# Side-chain replacements in a minibinder for an IDEAL domain protein

The surface this binder covers is mostly helical, with exposed hydrophobic side chains flanked by acidic ones. It belongs to an IDEAL domain-containing protein from Bacillaceae.

Target sequence: MNKFAIDKKLMKQLAAIRNKKKPSEEILNSLYAQAMLEYSIYEYQKNEICNQIDEALEAEDEKRFFVLSTHYNELLDRYRPGKTLFEKGYELNIQFFD

Starting binder, 92 residues: NELDDLPLEVELPDENGIYKYTKEDAEEFLKDYDPDTAKILKLIIQYAIKFIEETGGDAKMLKDILKTLKKGNPEYIKIAAKPIKEIVKENQ

In silico complex, binder last:
Amino acid sequence: MNKFAIDKKLMKQLAAIRNKKKPSEEILNSLYAQAMLEYSIYEYQKNEICNQIDEALEAEDEKRFFVLSTHYNELLDRYRPGKTLFEKGYELNIQFFD
Amino acid sequence: NELDDLPLEVELPDENGIYKYTKEDAEEFLKDYDPDTAKILKLIIQYAIKFIEETGGDAKMLKDILKTLKKGNPEYIKIAAKPIKEIVKENQ
């Protein structure tokens, strides 16, 4: 996770939205807030699985490790396309991977 | 504005019964931020509550999302609030 790289990329996308139309500050704030929430949800879900994987490794629980590793890969697959966020007809596509 | 009408309070299941996230809890979360940053953080809280209600999440999920937001994002959000404001100003 690189917060400054995410911020730069997100700000470039918001600037591009500006050039297409003059959206209000409220619209830009909403799109940014939605993006930050989605990043926080992704990080939360990833951290929860990673913590449980670490616990399984410490306990040498191979069956639990396999199940959790599968869940981790399913999480990545779910986020691989990114997400498209909407506000008042404006779109913002965000990506979770570099 | 319609975006400001979203709830800032919620009751969620917890292992020990019902957890209540109140308007006072949100105000405490926001208290040390400048107005522009607080506006964005308030929206994030409102959207988080909506997300958790729609997905059937619990109090732990809300607490962890807000912890992740505050731990990882407060400087990041503060840095971003000014550029968003400047984007709007440049197009007036």
């Amino acid at each position: 996770m690189n917060k400054f790289a995410i911020d730069k990329k997100l700000m470039k996308q918001l600037a591009a939205i500006r050039n297409k139309k003059k959206p209000s500050e409220e619209i830009l704030n909403s799109l940014y807030a939605q993006a930050m929430l989605e990043y926080s949800i992704y990080e939360y879900q990833k951290n929860e699985i990673c913590n449980q994987i670490d616990e399984a490794l410490e306990a040498e629980d191979e069956k639990r490790f396999f199940v959790l590793s599968t869940h981790y890969n399913e999480l990545l697959d779910r986020y691989r396309p990114g997400k498209t966020l909407f506000e008042k007809g404006y779109e913002l596509n965000i990506q979770f991977f570099d | 504005n319609e975006l400001d009408d979203l709830p800032l309070e919620v009751e969620l299941p917890d292992e020990n019964g019902i957890y209540k996230y109140t308007k006072e809890d949100a105000e405490e979360f926001l208290k040390d931020y400048d107005p522009d940053t607080a506006k964005i953080l308030k929206l994030i809280i409102q959207y988080a509550i909506k997300f958790i209600e729609e997905t059937g999440g619990d109090a732990k999920m809300l607490k962890d999302i807000l912890k992740t937001l505050k731990k990882g994002n407060p400087e990041y959000i503060k840095i971003a609030a000014k550029p968003i404001k400047e984007i709007v100003k440049e197009n007036q």

All structures and binding effects here are computed, not measured. Each step is compared with the parent sequence, the best design up to that point. Replacements are always in the binder.

## Step 1: I44A

With I44A installed, the design is predicted to be a superior binder. In helix 2, I44 lies against target A33, M36 and L37, whereas alanine reaches only A33. Binder I40, L41 and I65 pick up A33, M36 and L37 respectively, although some other contacts lapse. The smaller side chain may let its neighbors settle closer. This variant becomes the parent sequence.

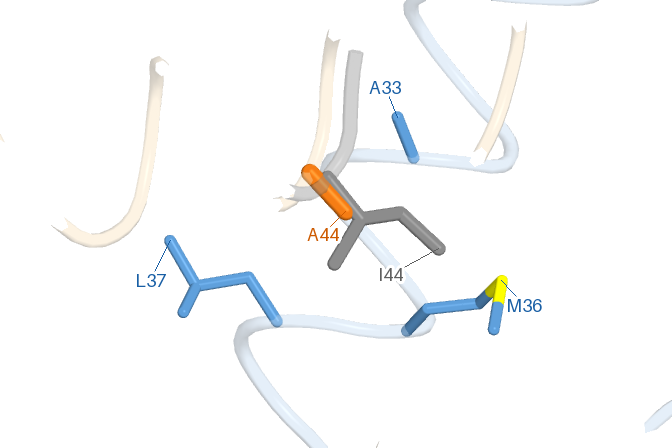
I44A beside target A33, M36 and L37, with the old side chain gray, the new one orange and target residues blue. Here and below, any dashes link polar atoms that lie close in one sampled model; the description keeps to bonds found in a majority of the models.

## Step 2: I40L/I65A/Y76F/I84L

Following I40L/I65A/Y76F/I84L, the binder is expected to bind much more weakly. In the parent, I40 covers target N29, Y32 and A33, I65 meets L37 and S40, Y76 meets D7, and I84 meets L14. The variant cannot be placed reliably, so its contacts are unknown and no replacement can be singled out.

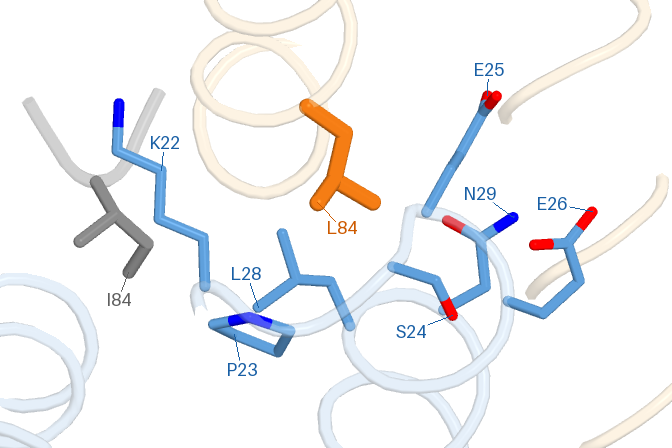
I84L, overlaid on the parent's pose, near target E25, L28 and N29.

## Step 3: L41Y/Y47F/D64E/N91R

Note on L41Y/Y47F/D64E/N91R: predicted binding goes down sharply. F47 still rests on target A33 and Q34 but lacks the hydroxyl that hydrogen-bonds to S30. Y41 and E64 keep target M36 and Y44 respectively, and R91 only grazes K22. The lost hydrogen bond is a plausible cause, though it is not tested alone.

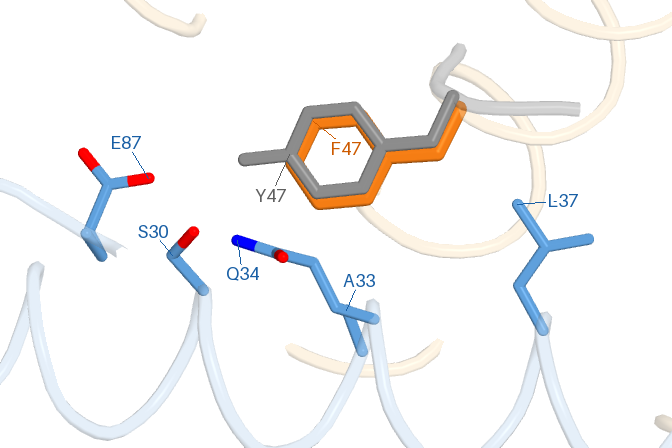
Y47F with target S30, A33 and Q34.

## Step 4: I77S

I77S appears strongly detrimental to predicted binding. From helix 4, I77 presses against target Y32 and M36. Serine holds neither, and the binder shifts on the target. A small polar group probably cannot cover this hydrophobic patch.

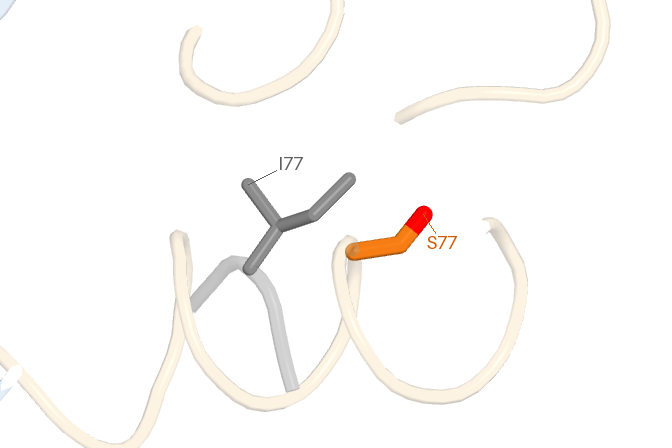
I77S in helix 4 of the binder.

## Step 5: I77A

Variant I77A, modelled against the target: a loss in affinity, though milder than with serine. Alanine gives up target Y32 and just brushes M36. Both small residues fall short, suggesting that this position needs hydrophobic bulk.

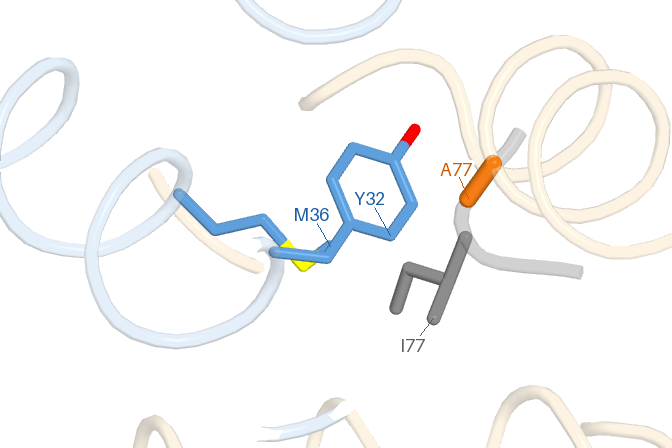
I77A with target Y32 and M36.

## Step 6: I40E

The I40E substitution greatly reduces predicted affinity. Isoleucine sits over target N29, Y32 and A33, while the glutamate variant has no dependable placement. Burying a carboxylate there, near target E26, would probably be costly.

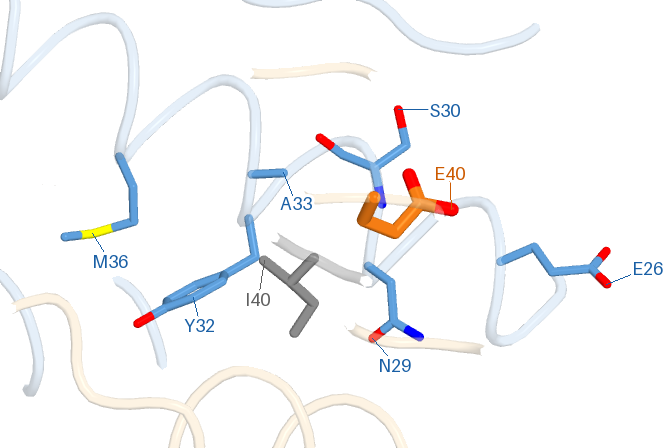
I40E with target E26, N29, Y32 and A33.

## Step 7: K85L

With K85L installed, the design is predicted to be a far inferior binder. Neither lysine nor leucine at this helix 4 position touches the target consistently, yet the pose moves. The contacts do not explain the result, though losing a positive charge near target E25 might contribute.

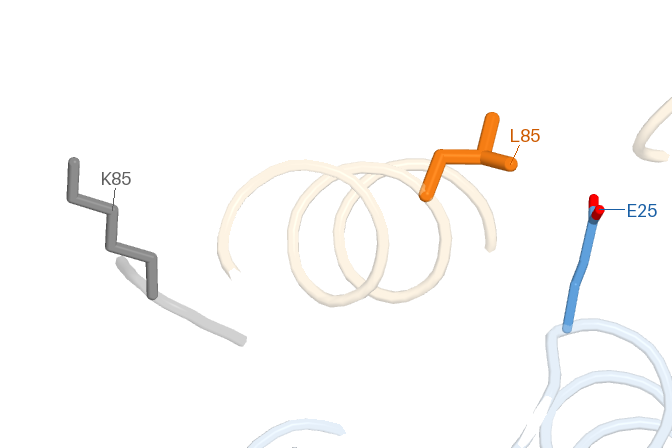
K85L and target E25.

## Step 8: Y76F

Following Y76F, the binder is expected to bind much more weakly. Tyrosine lies against target D7, whereas phenylalanine leaves it and only skims M36. A wholly nonpolar ring may suit the aspartate's surroundings poorly. This replacement could also account for much of the loss in step 2.

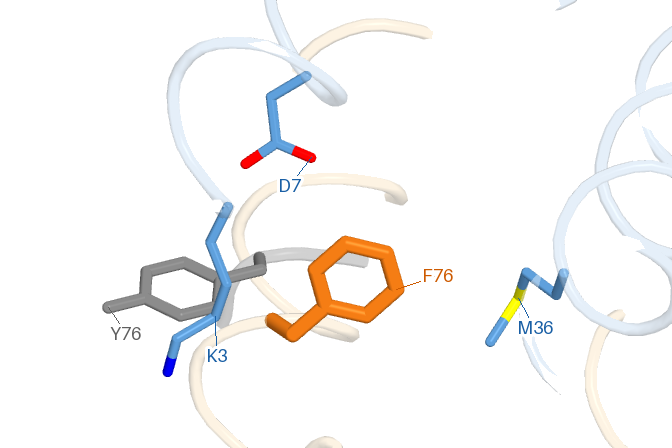
Y76F with target K3, D7 and M36.

## Step 9: N1S/T68I/Y76D/P83F

Note on N1S/T68I/Y76D/P83F: predicted binding goes up. S1 adds a hydrogen bond to target E26. In helix 3, I68 trades threonine's target Y39 and S40 for S40, E43 and Y44, and binder I65 moves from L37 to Y44. F83 covers target M11 and A15, where proline had no lasting contact.

The added hydrophobic coverage may outweigh the like charges now adjacent, binder D76 by target D7 and binder D4 by target E26. Individual contributions are unresolved, but tyrosine at 76 is evidently dispensable in this combination. This variant becomes the parent sequence.

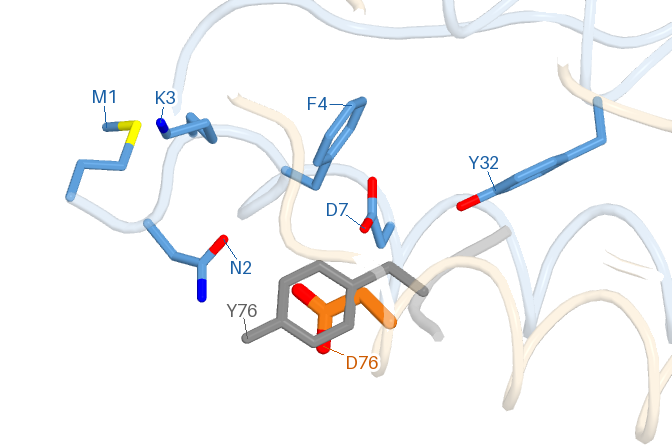
Y76D with target K3, F4 and D7.

## Step 10: A48S

A48S appears inconsequential for predicted binding. Alanine and serine both make only glancing contact with target L37, so there is probably little to gain or lose. The parent keeps A48.

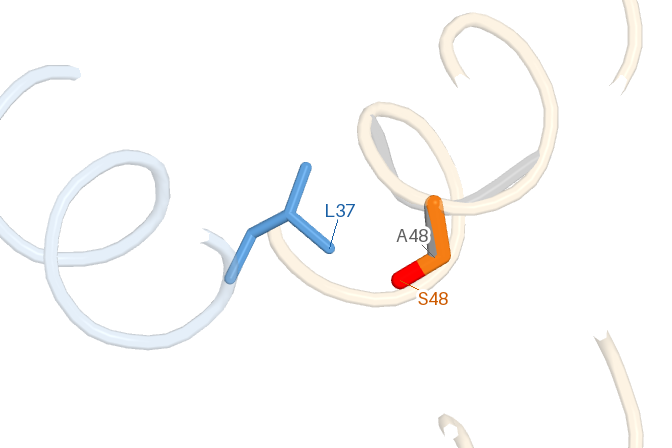
A48S beside target L37.

## Step 11: E2D/I40Y/N73Q/I87T

Variant E2D/I40Y/N73Q/I87T, modelled against the target: a large loss in affinity. Y40 retains target N29 and Y32 but not A33, and the smaller, more polar T87 lets go of L28. Loop positions 2 and 73 contribute little contact before or after. The hydrophobic losses are the likeliest explanation, but they cannot be separated.

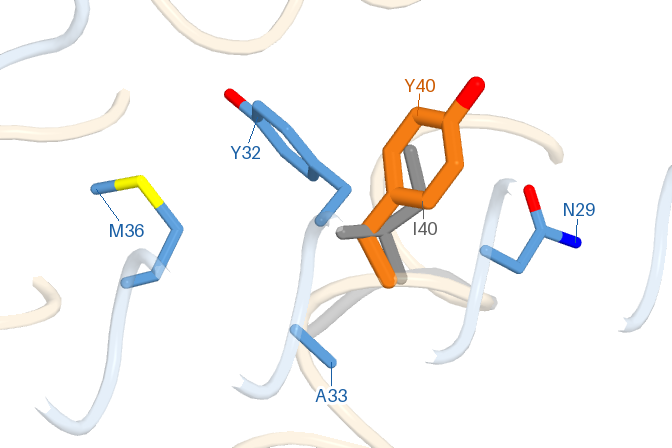
I40Y with target N29, Y32 and A33.

## Step 12: L3G/L41Q/F51L/K85R

The L3G/L41Q/F51L/K85R combination greatly reduces predicted affinity. The binder adopts a different pose. G3 loses target E26 and E87, Q41 loses M36, and L51 meets L37 instead of I41. R85 keeps the positive charge but not the salt bridge that K85 makes with target E25 in this parent. Any of these losses could be a cause or a consequence of the move.

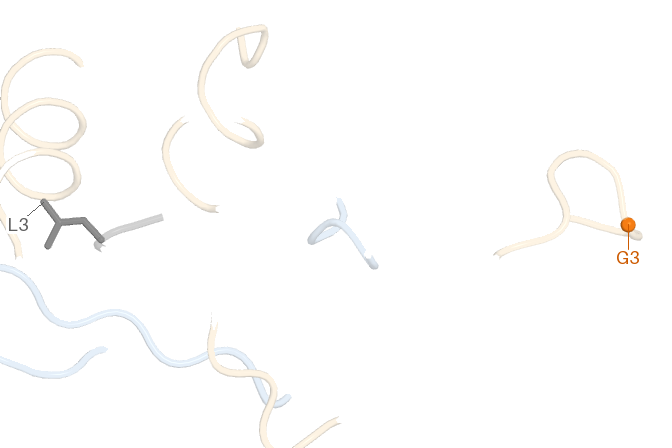
L3G in the binder's N-terminal loop.

## Step 13: L69I

With L69I installed, the design is predicted to be a roughly equivalent binder. In helix 3, leucine's firm contact with target M36 gives way to light touches on M36, L37 and S40. Similar size and hydrophobicity probably make the exchange tolerable. The parent keeps L69.

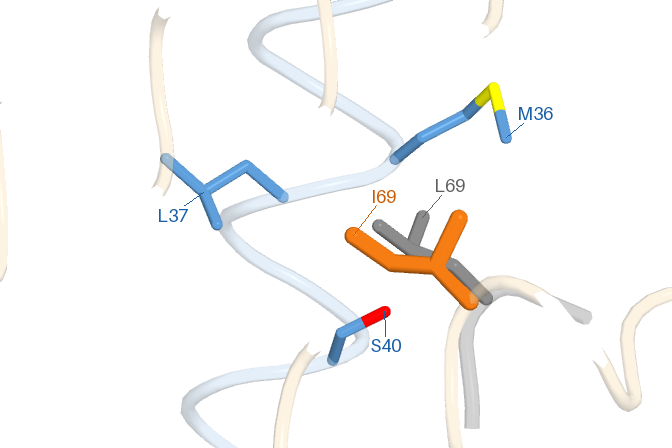
L69I with target M36, L37 and S40.

## Step 14: S1N/A44I/I68T/D76Q

Following S1N/A44I/I68T/D76Q, the binder is expected to bind more weakly. N1 loses the hydrogen bond to target E26, and T68 gives up E43 and Y44. I44 regains target M36 and L37, but binder I40 loses A33 and L69 loses M36, consistent with the crowding suggested in step 1. Q76 removes the like charge beside target D7, yet any benefit is too small to offset the rest.

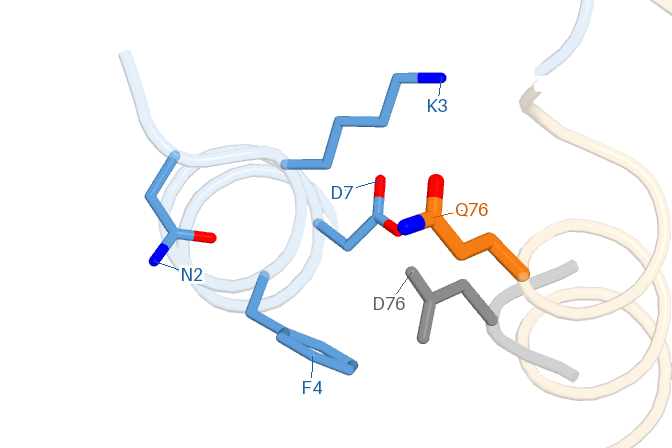
D76Q with target K3, F4 and D7.

## Step 15: L3K/L43S/A80Y/V88N

Note on L3K/L43S/A80Y/V88N: predicted binding goes down. Y80 keeps target M11 and Y32, adds L14, and hydrogen-bonds to N29 and the backbone of L28 and N29. N88 hydrogen-bonds to target E25, which valine simply rested against. However, K3 loosens from E26 and E87, S43 leaves N29, binder K85 loses its salt bridge, and I87 loses L28. The new hydrogen bonds apparently do not repay these losses.

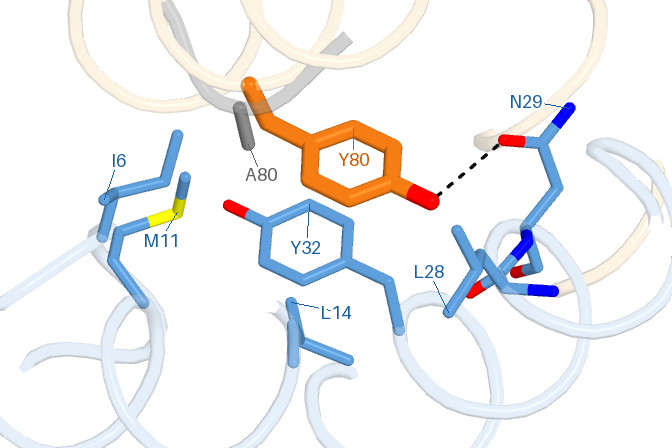
A80Y with target M11, L14, L28, N29 and Y32.

## Step 16: L3Q

L3Q appears inconsequential for predicted binding. Glutamine loses target E87 but stays against E26 and hydrogen-bonds to its backbone, perhaps an even trade. The parent keeps L3.

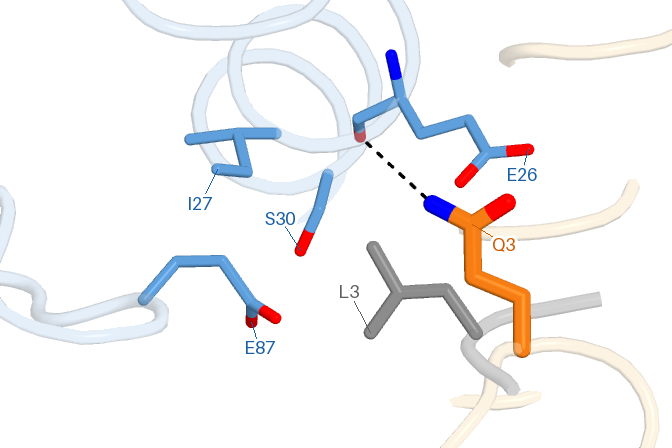
L3Q with target E26 and E87.

## The resulting design

The best design is the step 9 variant, which carries N1S/I44A/T68I/Y76D/P83F. It is predicted to bind far better than the starting sequence, with a confidently modelled interface.

Final sequence: SELDDLPLEVELPDENGIYKYTKEDAEEFLKDYDPDTAKILKLAIQYAIKFIEETGGDAKMLKDILKILKKGNPEDIKIAAKFIKEIVKENQ

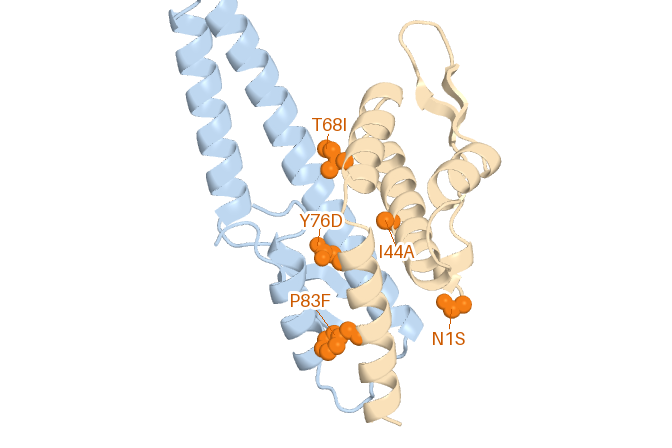
The whole complex, with the target pale blue, the binder pale orange and side chains that differ from the start as orange spheres.

## What this target wants

The predictions favor hydrophobic side chains of fitting size over the target's N29, Y32, A33 and M36. Single replacements support isoleucine at binder 40 and 77 and the smaller alanine at 44. Position 69 accepts leucine or isoleucine, 48 accepts alanine or serine, and 3 accepts leucine or glutamine.

With less certainty, since the evidence comes from combinations, they favor I68 against target Y44, F83 over M11 and A15, I87 on L28, and L41 on M36. The same caution applies to the hydrogen bonds from binder Y47 to target S30 and from S1 to E26. Lysine is preferred at 85, where it pairs with target E25 in the final model.

The predictions argue against an acidic residue at binder 40, small residues at 77, leucine at 85, and phenylalanine at 76, where aspartate is tolerated in the final combination. They also caution against adding bulk or hydrogen bonds at the expense of neighboring contacts.